Teaching a nanobody to fit D-alanyl-D-alanine carboxypeptidase

The target is D-alanyl-D-alanine carboxypeptidase from Flavobacteriales, and the binder is a nanobody. Everything here is computed, not measured: the interfaces are model-generated structures, and the binding effects are predictions from scoring them.

Target sequence: MRVCAIIFFFIITTLGHSQYTKEELLGRFDPETHSDFVRIKTEYANHPNHYLRKEVAEAFYKMAQAAQRDGITLTIVSSTRNYARQKTIWENKYHKFAGTPFDRVHRILQYSSMPGTSRHHWGTDFDLNSVDPEYFNTPAGQRVYKWLRENAWKYGFFQPYTSFDDTRSSGYFEEKWHWSYKPLADLFLWAYRLMVSYDDIYGFSGAEIAKSLNVIDNYVLSILPEER
Starting nanobody sequence: QVQLQESGGGLVQAGGSLRLSCAASGTISSNSKMGWYRQAPGKEREFVATIYRGGRTIYADSVKGRFTISRDNAKNTVYLQMNSLKPEDTAVYYCAVIRPPRSRFQDVYYYWGQGTQVTVSS

This is the structural model for those sequences.
Amino acid sequence: MRVCAIIFFFIITTLGHSQYTKEELLGRFDPETHSDFVRIKTEYANHPNHYLRKEVAEAFYKMAQAAQRDGITLTIVSSTRNYARQKTIWENKYHKFAGTPFDRVHRILQYSSMPGTSRHHWGTDFDLNSVDPEYFNTPAGQRVYKWLRENAWKYGFFQPYTSFDDTRSSGYFEEKWHWSYKPLADLFLWAYRLMVSYDDIYGFSGAEIAKSLNVIDNYVLSILPEER
Amino acid sequence: QVQLQESGGGLVQAGGSLRLSCAASGTISSNSKMGWYRQAPGKEREFVATIYRGGRTIYADSVKGRFTISRDNAKNTVYLQMNSLKPEDTAVYYCAVIRPPRSRFQDVYYYWGQGTQVTVSS
Repeated sequence: MRVCAIIFFFIITTLGHSQYTKEELLGRFDPETHSDFVRIKTEYANHPNHYLRKEVAEAFYKMAQAAQRDGITLTIVSSTRNYARQKTIWENKYHKFAGTPFDRVHRILQYSSMPGTSRHHWGTDFDLNSVDPEYFNTPAGQRVYKWLRENAWKYGFFQPYTSFDDTRSSGYFEEKWHWSYKPLADLFLWAYRLMVSYDDIYGFSGAEIAKSLNVIDNYVLSILPEER
Repeated sequence: QVQLQESGGGLVQAGGSLRLSCAASGTISSNSKMGWYRQAPGKEREFVATIYRGGRTIYADSVKGRFTISRDNAKNTVYLQMNSLKPEDTAVYYCAVIRPPRSRFQDVYYYWGQGTQVTVSS
């Protein structure tokens, strides 16, 4: 507890405000112009406009190269999304669905984030190969997921949205495609817990529902429990 | 293949209580949720409550504090305790098992029960 708090505070003060500011936690920046981000090499991505934090990109390249030696191709299909991009996605879904604001928001939250509440804002998380769950039911997708489960930890990556059980009790449905760089993502998660409140969740359709659905606790913070 | 059977509906005076049960047959995966929805005549089906396998619950604002969802994982059964019933709670209540979509172009997948009528007289 005390050691983690000291390390967290030291990291925030030594890296400057841009990495752990409330604005960065909420995705209110442009990854293309941010000095801590790099464009992902096109050989590892489905299109040229993917960005991740430098350390995350380097770890991913090592993992992808190891996977390729084992006959597994890892392709980034989604990466850093800023607030504006997530808001566009959210508004399109919100206006597509009928029902009360509560019904719409609850329906969308099962597998898509409110603006300002996505791990994709942090530059530590990406989606691999396909965001279509059916891919992971094919023999090829099963081989990819098996490889990731067995090997991703060697490169610092973990799956935050596992199947529901006693270890993850709420939040989004399982996302076999979603992988996260634990050394940085854990620090962003702890900063989020300390610095973000429901007063920071506004400016989009259905934002008023966030508190009644306990979005921070049930979606942002509800991931696979940390090992000690 | 999941089949769902609701029971416990009926006629009750305003302020009264009812307890709904929903028994599920077949295998329910760990990546699924169970919940209750309702549909009044001429209205769209609306969310009432859901419960995760681990016991966390979510309620619609209109029923929060009056309704309690619970589940018995060993029996694959979910319950809805409805207290302080109001005439506007009158609807057909549907049990659901909610699963992730098989394709990102589809919505979440629902297995629905047949429904049970709840009528709250004023």

Residues are numbered sequentially along each chain, not by an antibody scheme.

Problem: What happens when a charged residue in CDR3 becomes neutral but keeps a similar shape? The first variant is D107Q. In the starting design, the binder's D107 forms a salt bridge with the target's R107, which happens to share its number.

Solution: D107Q is predicted to diminish binding, so the starting design remains the incumbent. The variant gives no dependable model of the interface, so its new contacts can't be described. A likely reason is charge: glutamine is polar, but it cannot replace aspartate's negative charge beside an arginine.

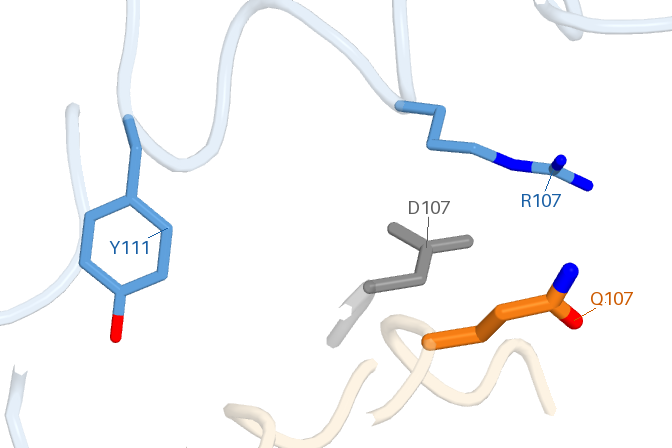
D107Q on the binder, with target residues R107 and Y111; the old side chain is gray, the new one orange and the target blue. Only one of the repeated predictions is pictured each time, with dashes for its possible hydrogen bonds; only those that persist from model to model count as bonds in the text.

Problem: Can larger aromatic side chains make more of the target's F173? This variant combines R99W and P100Y, neighbors in CDR3. In the incumbent, R99 only grazes F173, while P100 packs against it.

Solution: The pair underperforms in silico, and the incumbent stays. Again the modelled interface is too uncertain to read new contacts from it. Two bulky rings may be hard to fit side by side here, but the substitutions are tested together, so neither can be singled out.

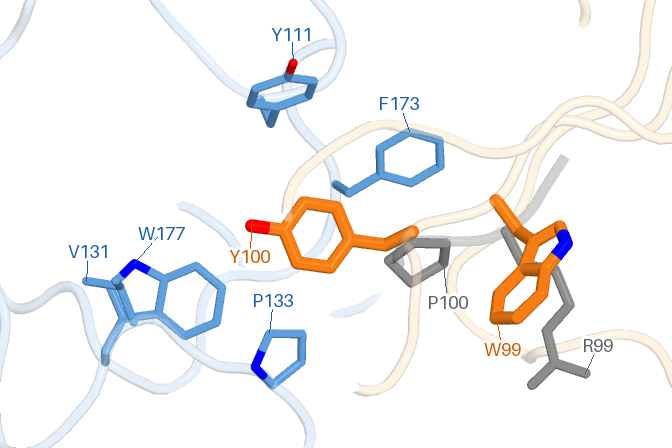
R99W and P100Y on the binder, with target residues Y111, V131, P133, F173 and W177.

Problem: Could a long, positively charged side chain in CDR1 reach more of the target? The substitution is S32R. The incumbent's S32 is small and polar, and has only a slight contact with the target's F164.

Solution: Predicted binding is weaker, and the incumbent is unchanged. No trustworthy placement of R32 emerges. Arginine's size and charge may be awkward where a small serine sat, though the contacts don't settle the matter.

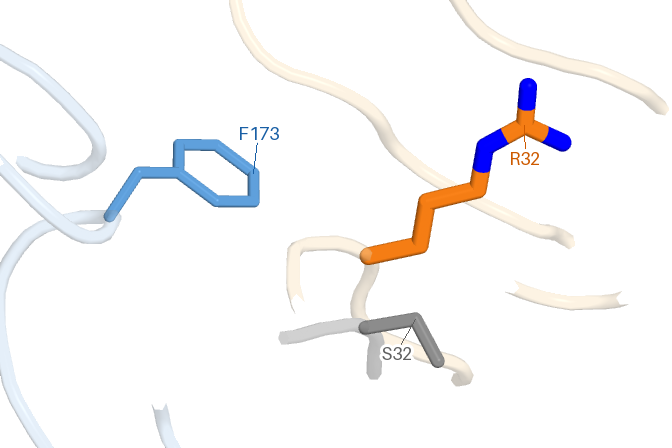
S32R on the binder, with target residue F173.

Problem: Does the same CDR1 arginine fare differently alongside a new aromatic in CDR3? This variant pairs S32R with D107Y. S32 still has its slight contact with F164, and D107 its salt bridge with the target's R107.

Solution: The double variant is expected to reduce affinity, so the incumbent holds. The model is not settled enough to show what either new side chain touches. Tyrosine brings an aromatic ring but no negative charge for R107, which may be part of the cost; the pairing prevents a firmer claim.

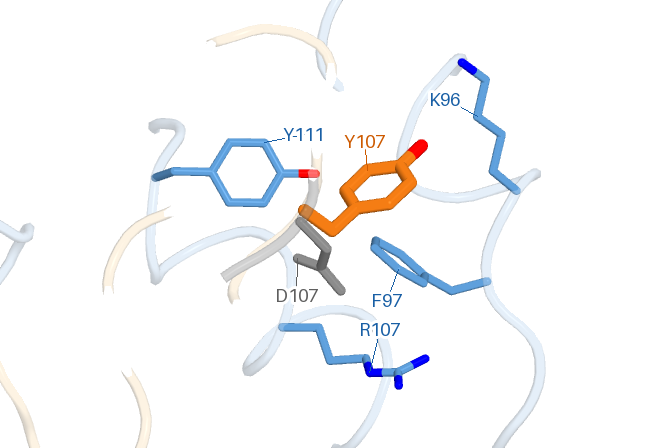
D107Y on the binder, with target residues K96, F97, R107 and Y111.

Problem: Would a greasy side chain at the edge of CDR1 help? The substitution is S30L. In the incumbent, S30 lies near the target's S163 and F164 but makes little contact with either.

Solution: S30L is predicted to impair binding, and the incumbent carries on. Leucine could in principle favor a phenylalanine neighbor, but the variant yields no reliable pose in which to see that contact. The available contacts don't explain the loss.

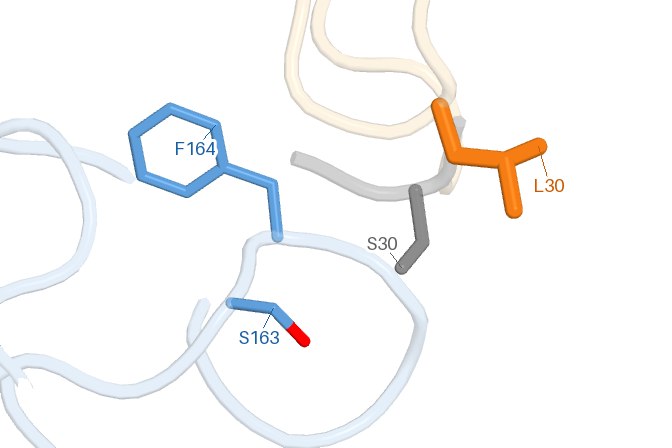
S30L on the binder, with target residues S163 and F164.

Problem: What does a rigid residue do in the middle of CDR3? The substitution is S103P. S103 lightly touches the target's D132, P133 and E134 in the incumbent.

Solution: Predicted binding is about the same, so the incumbent is kept. P103 packs against V131 and D132, and the backbone of Q106 gains hydrogen bonds to K96 and Y111. In exchange, R102 loses its backbone hydrogen bond with E134, and R104 loses its packing on D132. These gains and losses may roughly cancel.

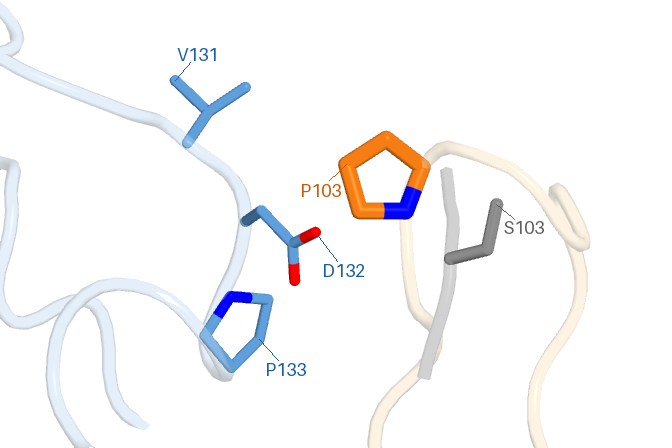
S103P, with the old binder laid onto the new pose and target residues V131, D132 and P133.

Problem: How do two adjacent CDR3 residues respond when both change? This variant combines D107Q with V108P. D107 holds the salt bridge with the target's R107, while V108 packs on Q110, Y111 and F173.

Solution: The combination is predicted to diminish binding, leaving the incumbent in place. Its interface cannot be modelled with confidence. D107Q alone also scores worse, so losing the negative charge plausibly contributes here, but the added effect of V108P remains unclear.

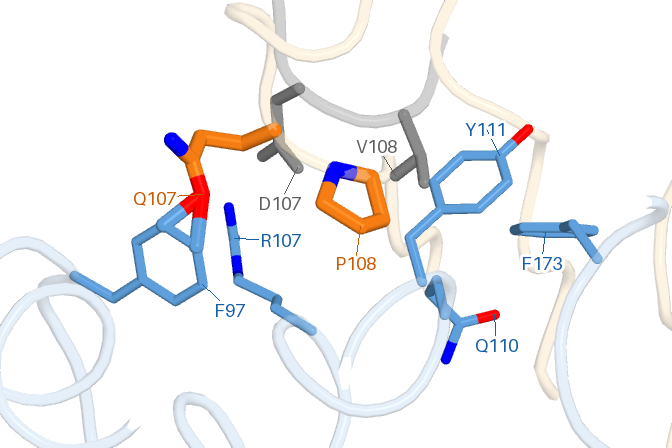
D107Q and V108P on the binder, with target residues F97, R107, Q110, Y111 and F173.

Problem: Can a wider change spanning CDR2 and CDR3 find a better arrangement? The substitutions are R53L, D107G and V108Q. In the incumbent, R53 packs on the target's D165, D107 pairs with R107, and V108 rests on Q110, Y111 and F173.

Solution: This variant underperforms in silico, and the incumbent survives once more. No clear pose supports a list of new contacts. Glycine removes the acidic side chain facing R107, and glutamine puts a polar group where valine met an aromatic surface; either could hurt, but the three effects are not separated.

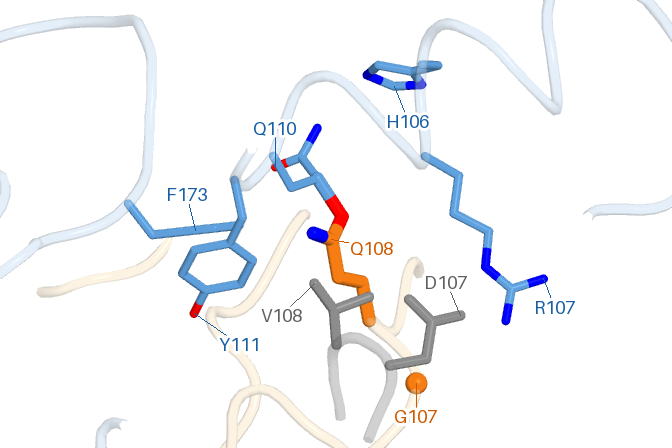
D107G and V108Q on the binder, with target residues H106, R107, Q110, Y111 and F173.

Problem: How much can one methylene group matter? The substitution is I98V, in CDR3. The incumbent's I98 packs on the target's F173, and valine is slightly smaller but equally nonpolar.

Solution: I98V is predicted to boost binding by a large margin and becomes the new incumbent. V98 still packs on F173, so its own contact does not explain the gain. Elsewhere, R99 forms a salt bridge with E134, P100 packs on P133, and R102 packs on D132. R102's backbone hydrogen bond with E134 and R104's packing on D132 disappear. The improvement may come from this rearranged loop rather than from valine itself.

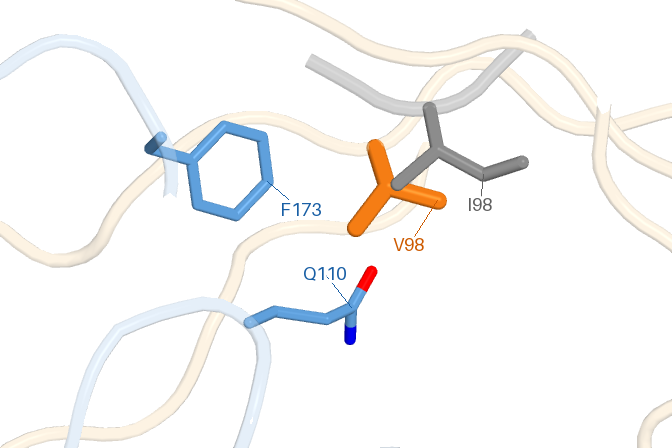
I98V on the binder, with target residues Q110 and F173.

Problem: Is it useful to reverse a charge near positively charged target residues? The substitution is R104D. In the new incumbent, the binder's R104 lies close to the target's R85, a like charge, and its backbone hydrogen-bonds to K93.

Solution: Despite the apparent charge advantage, R104D is predicted to impair binding severely, and the I98V design stays the incumbent. D104 hardly contacts K93, and the backbone hydrogen bond is gone. That lost bond may contribute, but simple charge matching does not explain the result.

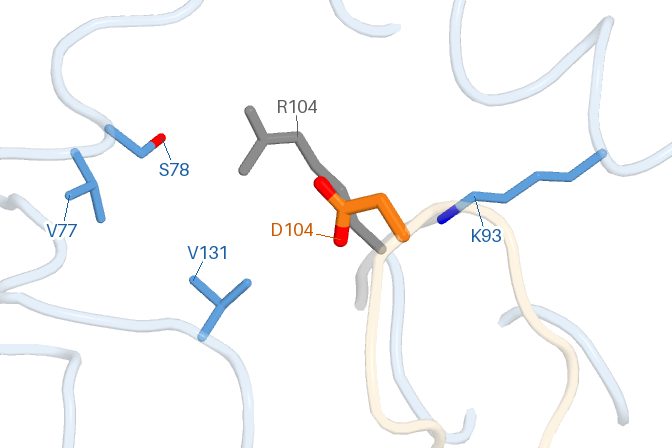
R104D on the binder, with target residues V77, S78, K93 and V131.

Problem: Can CDR1 become more nonpolar while CDR3 redistributes its charge? This variant combines K33L, P101K and R102S. K33 packs on the target's F164 and F173 and hydrogen-bonds to the backbone of G171. P101 packs on Y111, while R102 packs on D132 and E134 and forms a salt bridge with D132.

Solution: The triple variant outperforms in silico by a clear margin and becomes the incumbent. L33 keeps the packing on both phenylalanines, K101 has only a slight contact with P133, and S102 hydrogen-bonds to D132 while packing on E134. I58 now packs on L213, P100 reaches Y111, and the backbone of S103 hydrogen-bonds to D132. The salt bridge from R99 to E134 is lost, as is R104's backbone bond to K93. Leucine is a natural match for an aromatic patch, but the gain belongs to the set, not to any one substitution.

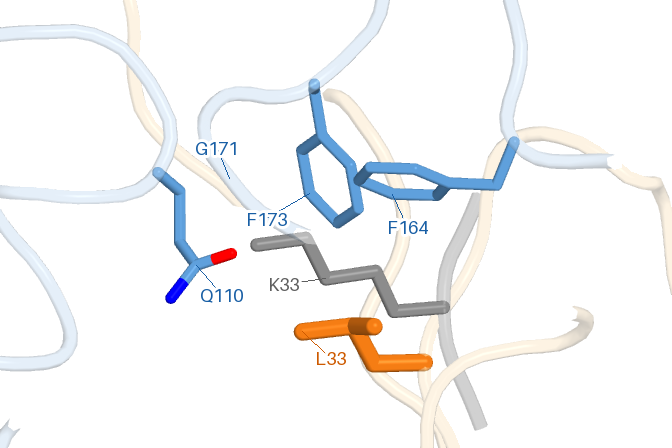
K33L on the binder, with target residues F164, F173, Q110 and G171.

Problem: What if CDR2 gains a nonpolar side chain and position 98 regains its original one? The substitutions are R53I and V98I. In the incumbent, R53 barely meets the target's F164, and V98 packs on F173.

Solution: Predicted binding is stronger again, and this double variant takes over as the incumbent. I53 now packs on F164, while I98 keeps the contact with F173. Replacing a charged side chain with a nonpolar one beside phenylalanine is a plausible source of the gain, though the share due to I98 is unknown. Isoleucine's return also shows that the earlier I98V result is not a general rule favoring valine.

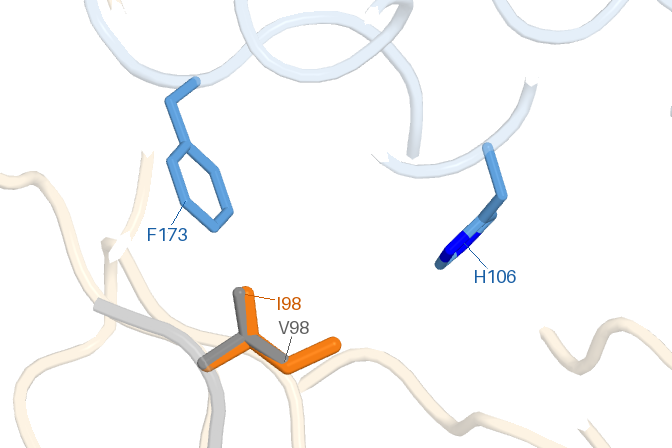
V98I on the binder, with target residues H106 and F173.

Problem: How do a smaller CDR1 side chain and an acidic CDR3 one perform together? This variant carries L33V and F105D. L33 packs on the target's F173; F105 packs on K93, K96 and F97, and its backbone hydrogen-bonds to K93.

Solution: The pair is expected to reduce affinity greatly, so the incumbent remains. V33 still packs on F173, and D105 keeps the backbone bond to K93 but loses the packing. N31 shifts its hydrogen bond from the backbone of E174 to its side chain, and Y52 loses its bond to the backbone of G171. Losing the broad aromatic surface of F105 is a likely factor, although the two substitutions are not tested apart.

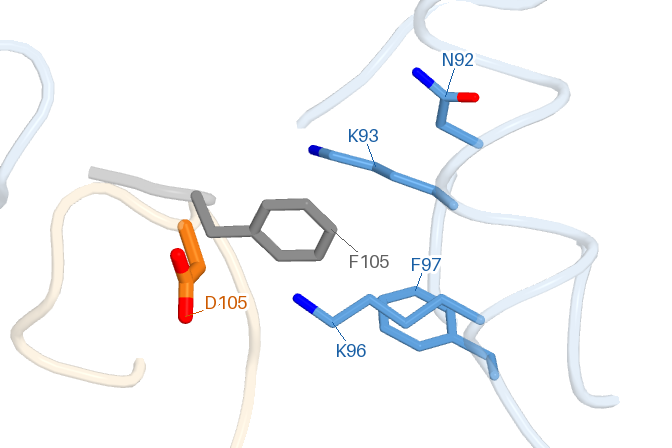
F105D on the binder, with target residues N92, K93, K96 and F97.

Problem: Can a nonpolar side chain without a ring replace a tyrosine near the end of CDR3? The substitution is Y110I. The incumbent's Y110 packs on the target's R107.

Solution: Y110I sharply weakens predicted binding, and the incumbent is retained. I110 makes no steady contact with the target, and N31 loses its packing on F173 and E174 along with its hydrogen bond to the backbone of E174. Isoleucine is smaller than tyrosine and lacks its aromatic face, which may explain the lost contact with R107.

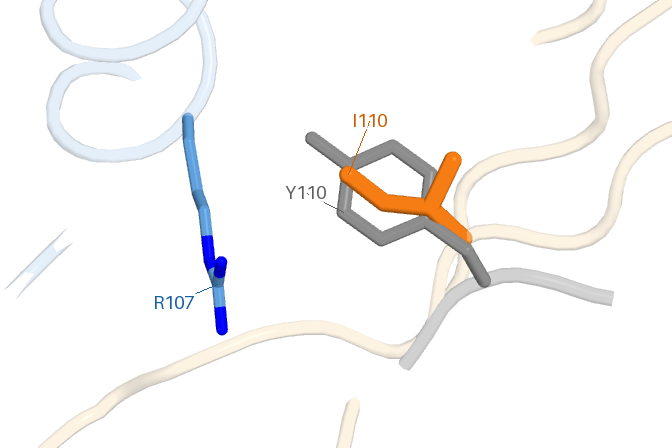
Y110I on the binder, with target residue R107.

Problem: Can three neighboring CDR3 residues be exchanged at once? This variant combines F105I, Q106R and D107N. F105 packs on K93, K96 and F97; Q106 packs on Y111 and V131; D107 packs on F97 and forms the salt bridge with the target's R107. The backbones of F105 and Q106 both hydrogen-bond to K93.

Solution: The triple variant is predicted to diminish binding by a large amount, and the incumbent stands. I105 only brushes K93. R106 gains a salt bridge with E175 and packing on W177, but sits near the like-charged R81. N107 still packs on F97 without the salt bridge. Lost aromatic packing and lost charge pairing may outweigh the new contacts, but their separate costs are unknown.

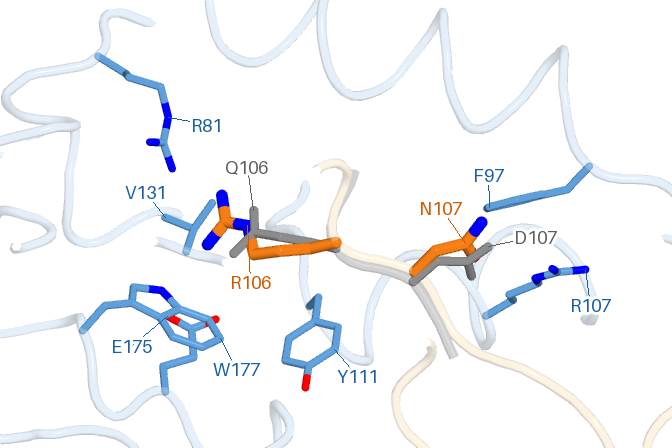
Q106R and D107N on the binder, with target residues R81, F97, R107, Y111, V131, E175 and W177.

The best design overall is the R53I and V98I variant, which also carries K33L, P101K and R102S. Position 98 is back to its starting isoleucine, and predicted binding is far stronger than at the start.

Final nanobody sequence: QVQLQESGGGLVQAGGSLRLSCAASGTISSNSLMGWYRQAPGKEREFVATIYIGGRTIYADSVKGRFTISRDNAKNTVYLQMNSLKPEDTAVYYCAVIRPKSSRFQDVYYYWGQGTQVTVSS

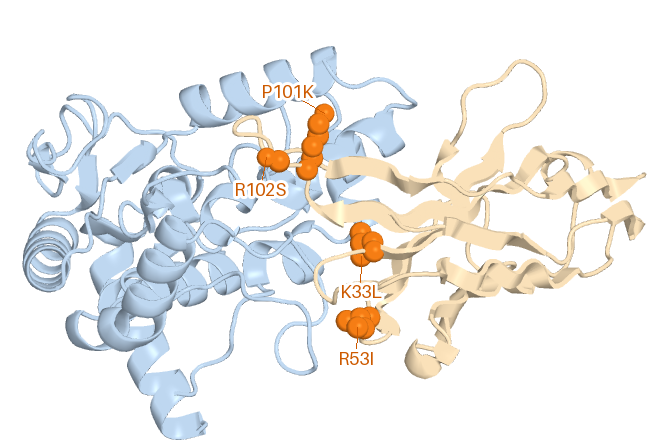
The whole final complex, with the target in pale blue, the binder in pale orange and the side chains that differ from the start as orange spheres.

What does this target want from a binder? The predictions favor nonpolar side chains facing its F164 and F173. Leucine at 33, isoleucine at 53 and isoleucine at 98 fill that role in the final design, with V108 packing nearby on F173, Q110 and Y111. Valine also works at 98, so the nonpolar character looks more important than one exact shape.

At 107, the predictions favor keeping aspartate for the target's R107. Every replacement tried there scores worse, although only glutamine is tested alone. Y110 should stay aromatic to pack on that same arginine, judging by isoleucine's poor result. F105 appears valuable against K93, K96 and F97, but both of its replacements arrive with other changes, so that advice is less certain. Near D132, a small polar serine at 102 fits within a successful combination.

The main things to avoid are removing the negative charge at 107, giving up the ring at 110, and placing aspartate at 104, even where simple charge matching seems to invite it. Arginine at 32 and leucine at 30 are also disfavored, for reasons the contacts leave open.